Reshaping a minibinder against a DUF1876 domain protein

The edge of a β-strand offers backbone groups that need precisely placed hydrogen-bond partners, while a largely nonpolar helix face needs side chains of the right shape to cover it. The site on this target, a DUF1876 domain-containing protein from Actinomycetes, presents both. A binder has to pair with the strand and cover the helix while also satisfying the acidic side chains that lie along them.

Target sequence: MITLAIDEHHGRSCAKVELEWGSSRLAGVGVAYRHPADCLVPQARHELATARALSDLADQVAALAAATVTGRPGPR

Starting minibinder, 72 residues: SRFIITFPNPLAESEDPSEEELAKLAEKQVKIIRKALGIKEATAGREALKESFIKLFKALVELRKAEAAAAN

Predicted structure:
């Protein structure tokens, strides 16, 4: 099960993606800012923040996979 | 939180998805997310979103493989 939550604060979009995988719960976080030189609408910032959160989550999943193969505890 | 979207594991039915299968799943998720956000037009972040889903799905495939190996 994957849950996406997006929050906006002072022109900053913060996306958090949580993954429930078996007994594990992992999360990724991504941010996107309003840039003075860009014409990014809030929805575009949300999209970019989500992409970054998913990439962060993917890194944590890969780390867990590596730890599982070696029998080591997952890094934090 | 202003937006909360929950969706099932897209890999539940596929044991060893090809790169093409992963790209199709990612494109499906991109469309769902963009619809929820109200985005109809091209954006610079669309491709980044698709690439991030593909990256995540590849990592999940590796995690599933690791769990299977550890069980044996």
């Amino acid at each position: 099960m994957i849950t996406l939550a997006i929050d906006e604060h002072h022109g900053r979009s913060c996306a958090k993606v949580e993954l429930e995988w078996g007994s594990s719960r992992l999360a990724g976080v991504g941010v996107a800012y309003r840039h003075p030189a860009d014409c990014l609408v809030p929805q575009a910032r949300h999209e970019l923040a989500t992409a970054r959160a998913l990439s962060d989550l993917a890194d944590q999943v890969a780390a867990l996979a590596a730890a599982t193969v070696t029998g080591r505890p997952g890094p934090r | 939180s202003r937006f909360i979207i929950t969706f099932p594991n897209p890999l539940a039915e596929s044991e060893d998805p090809s790169e093409e299968e992963l790209a199709k799943l990612a494109e499906k998720q991109v469309k769902i997310i963009r619809k929820a956000l109200g985005i109809k037009e091209a954006t610079a972040g669309r491709e980044a979103l698709k690439e991030s889903f593909i990256k995540l799905f590849k990592a999940l495939v590796e995690l599933r493989k690791a769990e299977a190996a550890a069980a044996n």

All structures and binding outcomes here are computed predictions, not measurements.

At the start, binder F3, M-free in its neighbourhood, is part of a strand in which F3, I5 and F7 pair with target I6, L4 and I2. The binder's second helix lies along the target helix, from E47 to T68, and also reaches target W21. Each step makes several replacements in the baseline, the best design so far, and they are carried forward only if predicted binding improves.

Step 1. One would expect the I5->M + L11->I + G45->S variant to bind the target more tightly than the starting design. Binder M5 keeps the backbone pairing and side-chain contact with target L4, and binder I11 brushes target W21, where leucine had no lasting contact. Binder G45 only grazed target E47, whereas serine hydrogen-bonds to it and rests against both it and L48. Binder S1 also gains a backbone hydrogen bond to target E8. A new partner for the glutamate and a longer strand pairing are both plausible causes, though their effects cannot be separated. All three replacements enter the baseline.

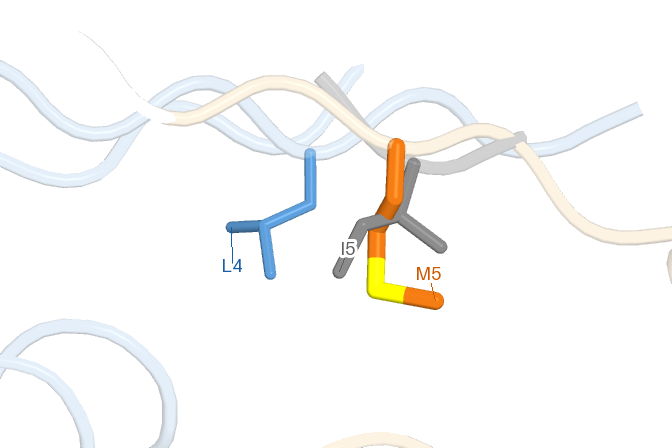
Binder I5->M beside target L4, with the old side chain in gray, the new one in orange and the target in blue. The close-ups each come from a single predicted structure, whose polar contacts are dashed; the text counts only contacts that most of the models share.

Step 2. Computationally, the binder carrying L49->M + L63->M + E67->D binds comparably to the baseline. Binder M49 covers target E47, T50 and A51 as leucine did. Binder M63 keeps target W21, V61, L64 and A65 and reaches T68 too. The shorter binder D67 still hydrogen-bonds to target W21 but stops lying against it. Flexible methionine seems able to stand in for leucine, with no net gain here, so the baseline stays.

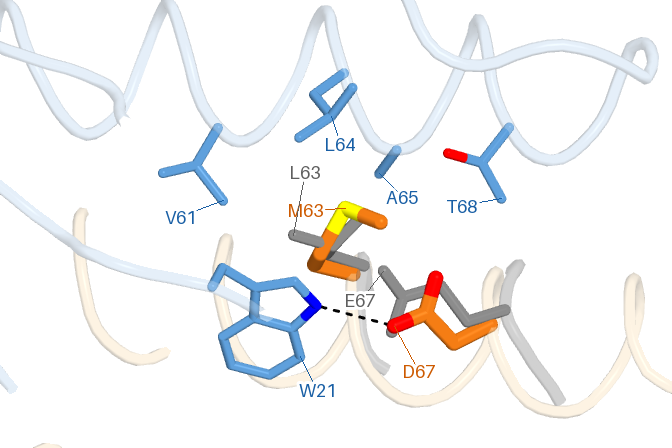
Binder L63->M and E67->D with target W21, V61, L64, A65 and T68.

Step 3. If S1->H + R64->P is applied to the binder, binding is predicted to go down. Binder S1 held target E8 through backbone pairing and a further hydrogen bond; histidine loses that hold and only skims target I6 and D7. Binder P64 still touches target W21, but proline lacks the amide hydrogen that a helix uses. A frayed strand end or a strained helix could each explain the drop, and neither replacement is kept.

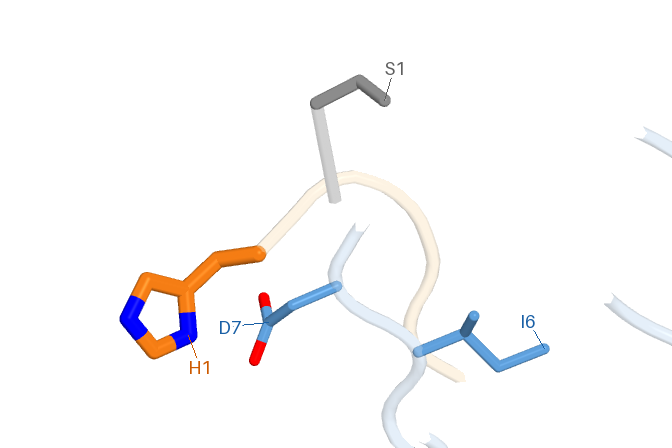
Binder S1->H near target I6 and D7, with the old binder laid onto the new pose.

Step 4. F3->L + A68->E makes predicted binding no different. Binder L3 retains both the backbone hydrogen bond and the nonpolar contact with target I6, which suggests that the aromatic ring is dispensable. Binder position 68 has no lasting contact with the target as either alanine or glutamate. The baseline is unchanged.

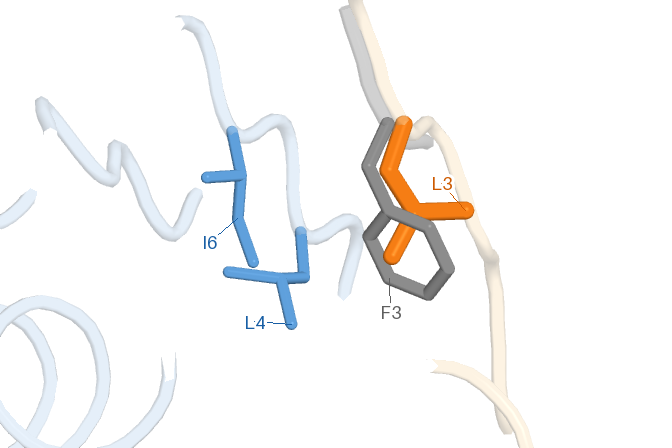
Binder F3->L with target L4 and I6.

Step 5. One would expect the S52->K + R64->Q + E67->Q variant to bind about as tightly as the baseline. Binder K52 gives up serine's hydrogen bond to the backbone of target A51, but stays against A51 and L54 and extends to S55. At target W21, binder Q64 maintains contact and binder Q67 maintains the hydrogen bond. These positions appear to tolerate changes of charge, and the replacements are set aside.

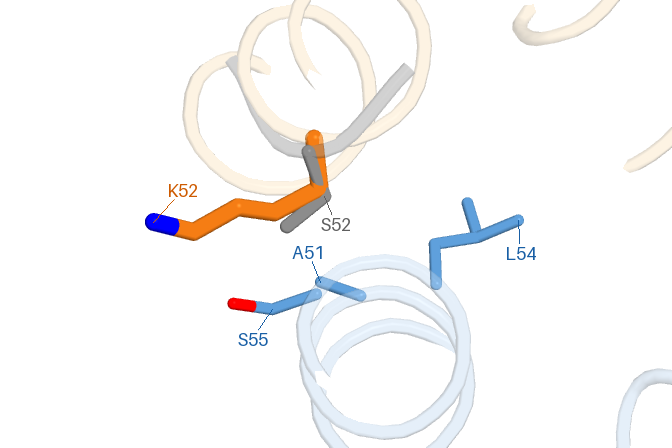
Binder S52->K with target A51, L54 and S55.

Step 6. Computationally, the binder carrying A48->L + L49->I + L63->R compares unfavorably with the baseline. Binder L48 makes only glancing contact, and binder I49 keeps leucine's partners while adding target L54. Binder R63 finds a hydrogen bond to target S24 but loses target L64, and it brings a charge to the nonpolar patch of W21, V61 and A65. That mismatch is a likely cost, although β-branched isoleucine may also suit the helix less well. The variant is dropped.

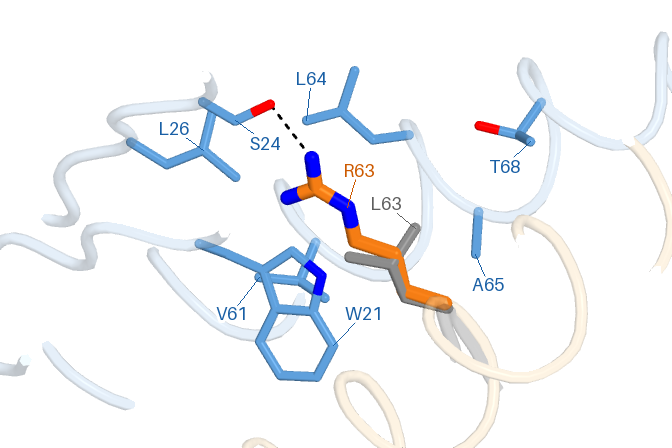
Binder L63->R among target W21, S24, L26, V61, L64, A65 and T68.

Step 7. If F3->Q + A48->V is applied, modelled binding stays flat. Binder Q3 loses its side-chain contact with target I6 but preserves the backbone hydrogen bond. Binder V48 settles against target A51, which alanine scarcely reached. A small loss and a small gain may cancel, or backbone pairing may be most of what position 3 supplies. The baseline stands.

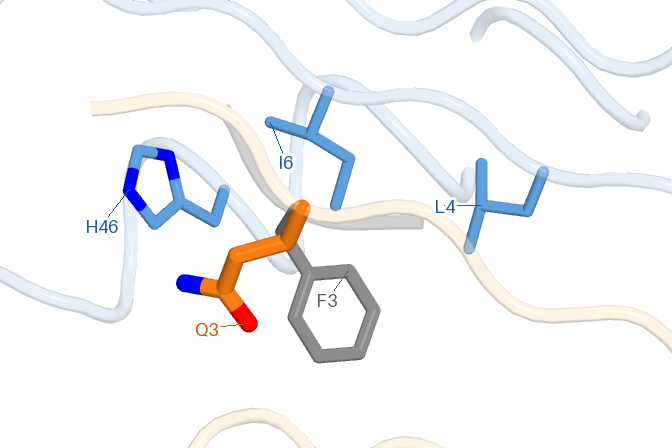
Binder F3->Q with target L4, I6 and H46.

Step 8. F7->L + A44->R makes predicted binding stronger. Binder L7 pairs with and leans on target I2 just as phenylalanine did. Binder A44 had no stable contact, while arginine lightly touches H35 and A37 in a target loop. Nearby, binder E41 and T43 now meet target V41. A closer fit between the two loops may explain the gain, although leucine could also fit the strand better. Both replacements join the baseline.

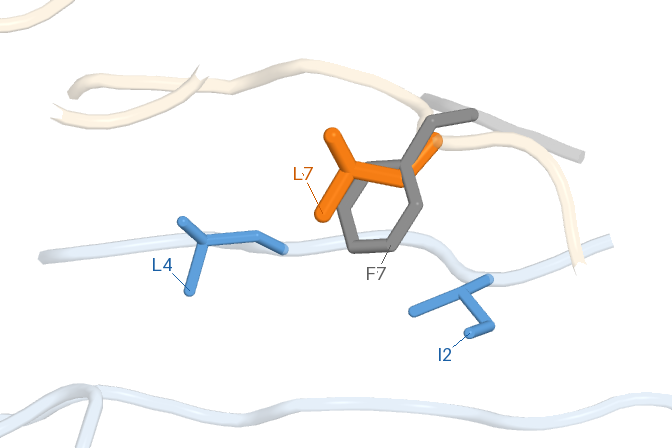
Binder F7->L with target I2 and L4.

Step 9. One would expect the N9->V + R46->Q variant to bind more weakly than the new baseline. Binder V9 adds target M1 to asparagine's contact with target I2, but binder L7 loses its side-chain contact with that isoleucine. Binder Q46 keeps the hydrogen bond to target E47, which comes from the binder backbone and needs no particular side chain. The contacts suggest a disturbance at the end of the binder strand. Neither replacement is kept.

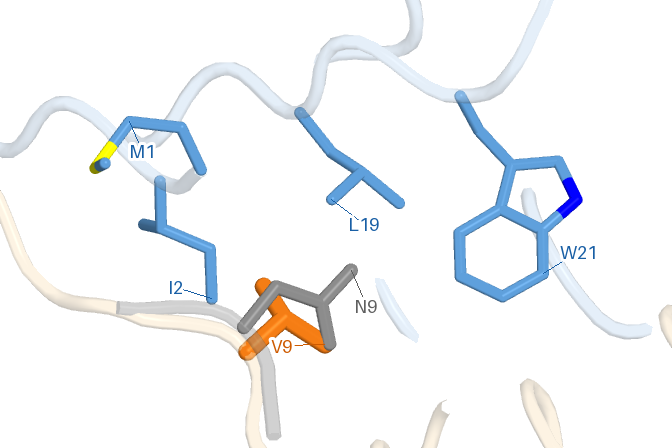
Binder N9->V with target M1, I2, L19 and W21.

Step 10. Computationally, the binder carrying I39->L + R46->Q is on a par with the baseline. Binder L39 keeps target Q43 and E47 and adds A44, while binder E41 and T43 let go of target V41. Binder Q46 again preserves its backbone hydrogen bond. Since R46->Q appears here without a net penalty, N9->V becomes the likelier cause of the previous drop, though it is not tested alone. The baseline remains.

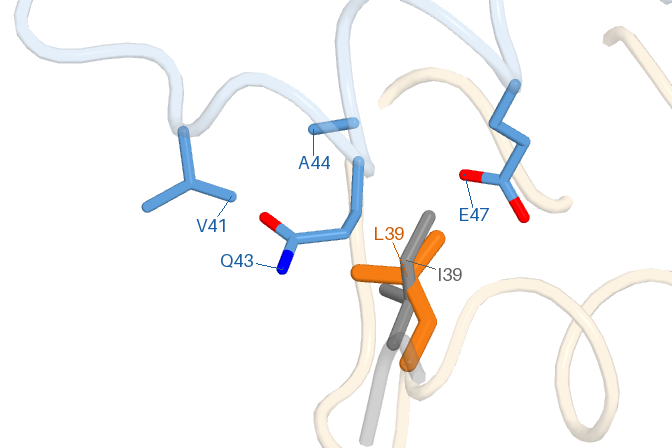
Binder I39->L with target V41, Q43, A44 and E47.

Step 11. If L56->V + L60->Y + E67->D is applied, binding is expected to stay level. Binder V56 retains target L57 and A58 and picks up L54. Binder Y60 stays on target W21 but trades V61 for L19, and binder D67 touches the tryptophan without glutamate's hydrogen bond. Contacts seem to be redistributed without improving the fit, and nothing is carried forward.

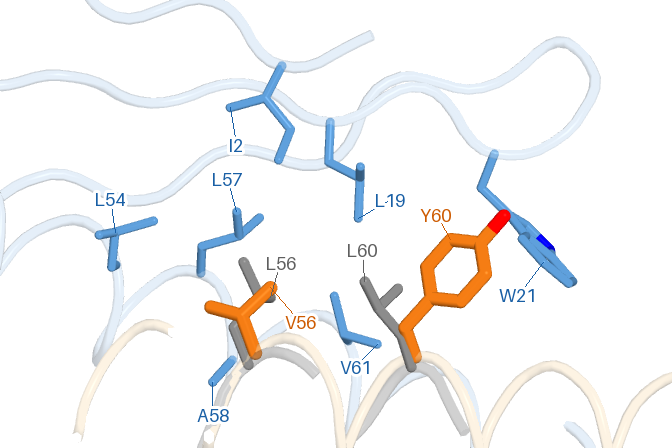
Binder L56->V and L60->Y with target L19, W21, L54, L57, A58 and V61.

Step 12. R2->M + L56->I + L60->W makes predicted binding weaker. Binder R2 formed a salt bridge with target D7, which neutral methionine cannot replace. Binder I56 adds target V61 to leucine's contacts. Binder W60 leaves that valine and spreads over target I2, L19 and W21, while binder N9 loses its contact with target I2. The missing charge pair and crowding by the large indole ring are both reasonable suspects. The baseline is retained.

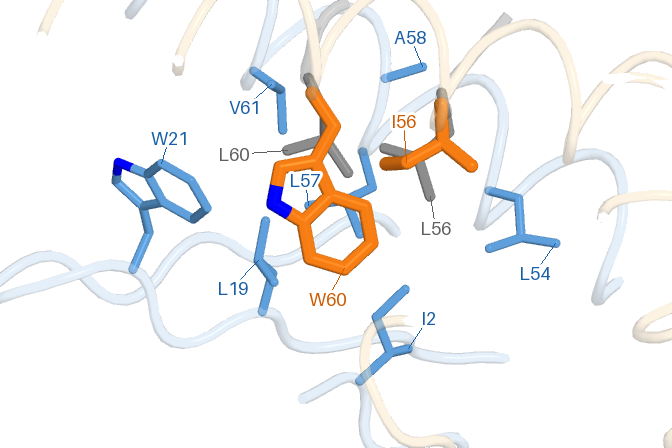
Binder L56->I and L60->W with target I2, L19, W21, L57, A58 and V61.

Step 13. One would expect the K28->E + I39->L variant to bind much as the baseline does. Binder position 28 makes no persistent target contact with either charge. Binder L39 touches target Q43 and E47 as isoleucine did, though binder T43 slips off target V41. As in step 10, leucine looks like an acceptable alternative with no evident advantage, so the baseline stays.

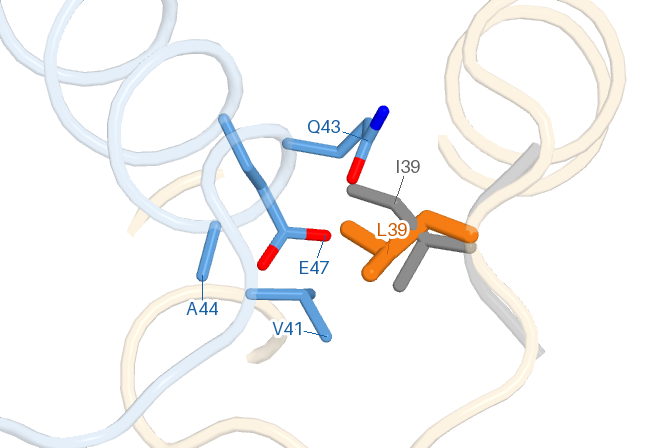
Binder I39->L beside target V41, Q43, A44 and E47.

Step 14. Computationally, the binder carrying I4->R + V61->R binds comparably to the baseline. Binder I4 was only in light contact with target L4 and A5, and arginine lies more fully against A5. Binder position 61 stays out of the interface, while binder A66 loses contact with target A65. Both new charges can probably remain in water, which would explain why they cost little. They are not adopted.

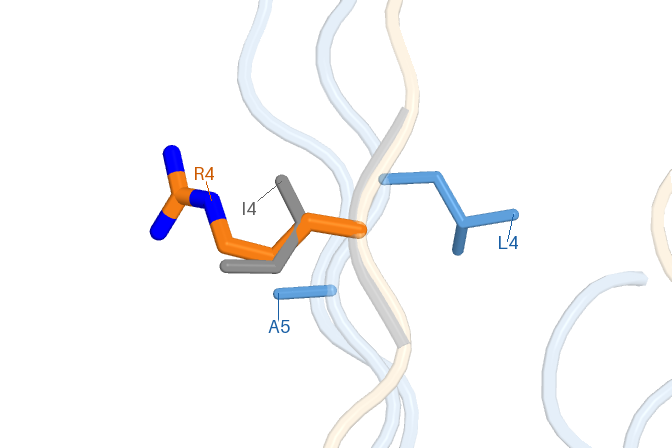
Binder I4->R with target L4 and A5.

Step 15. If L49->W + E62->W is applied, predicted binding falls sharply. Binder W49 meets the same target E47, T50 and A51 as leucine, with far more bulk. Binder W62 covers target A62, A65 and A66, where glutamate hardly made contact. Meanwhile binder L7 loses its side-chain contact with target I2, and binder E41 and T43 lose target V41. One or both rings may wedge the partners out of their close fit, so added local contact can come at a price elsewhere. The variant is discarded.

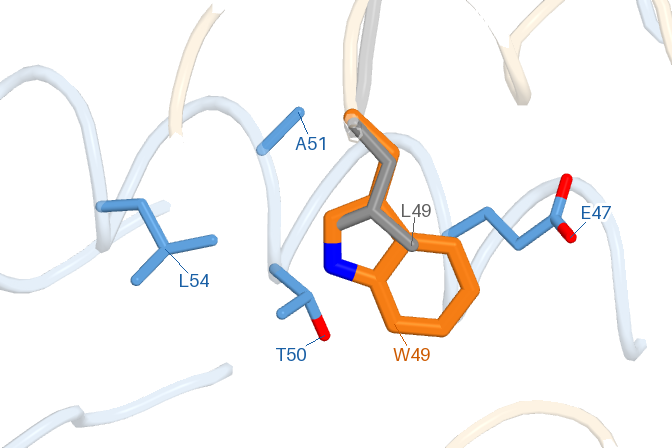
Binder L49->W with target E47, T50, A51 and L54.

Step 16. S1->E + M5->F makes modelled binding weaker. Binder F5 preserves methionine's pairing and contact with target L4. Binder E1, however, loses serine's hydrogen bonds to target E8 and puts a negative charge near acidic target D7 and E8. As in step 3, a drop accompanies release of this strand end, although a cost from the bulkier phenylalanine cannot be excluded. The baseline holds.

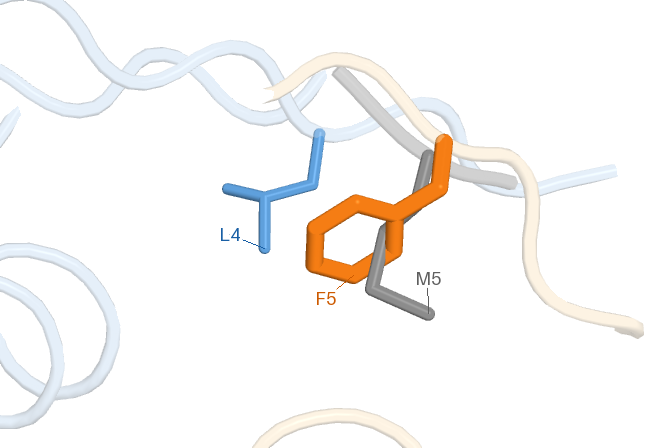
Binder M5->F beside target L4.

Step 17. One would expect the S1->Q + A12->L + L49->V variant to bind about as tightly as the baseline. Unlike histidine and glutamate, binder Q1 keeps the backbone pairing with target E8, suggesting that this matters more than serine's additional hydrogen bond. Binder L12 turns a faint contact with target W21 into a fuller one. The smaller binder V49 loses target T50, and the binder loop releases target V41. Gains and losses may balance, and the baseline is unchanged.

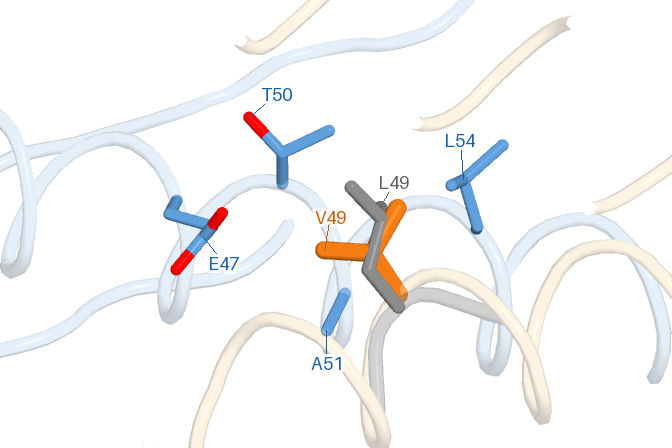
Binder L49->V with target E47, T50, A51 and L54.

The best design overall is the baseline from step 8, carrying I5->M + F7->L + L11->I + A44->R + G45->S. It is predicted to bind better than the start, and its interface is modelled with confidence.

Final sequence: SRFIMTLPNPIAESEDPSEEELAKLAEKQVKIIRKALGIKEATRSREALKESFIKLFKALVELRKAEAAAAN

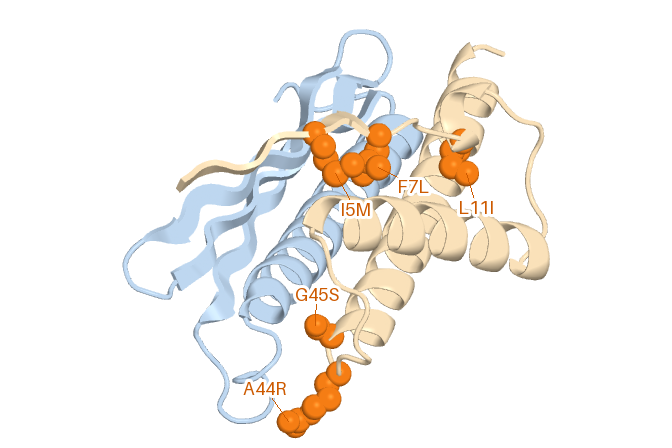
The whole final complex, with the target in pale blue, the binder in pale orange and side chains that differ from the start as orange spheres.

Against this target, the predictions favor a binder strand paired along its full length, with positions 1, 3, 5 and 7 facing target E8, I6, L4 and I2. Serine or glutamine preserves the pairing at binder position 1, and arginine at 2 complements target D7. Position 3 is permissive, while the best design has the medium-sized nonpolar methionine and leucine at 5 and 7. Target E47 is best met by polar partners: a salt bridge from binder R34 and hydrogen bonds from binder T43, S45 and the backbone at 46, with the binder loop bearing R44 close to target V41.

Along the binder's second helix, the predictions favor nonpolar side chains at 49, 53, 56, 59, 60 and 63, covering the target helix and W21, with binder K55 paired to target D59. Leucine serves well at 49, 56, 60 and 63. The replacements to avoid are inferred from combined changes: histidine or glutamate at binder position 1, loss of the positive charge at 2, valine at 9, arginine at 63, proline at 64, tryptophan at 60 and, above all, tryptophans at 49 and 62 together.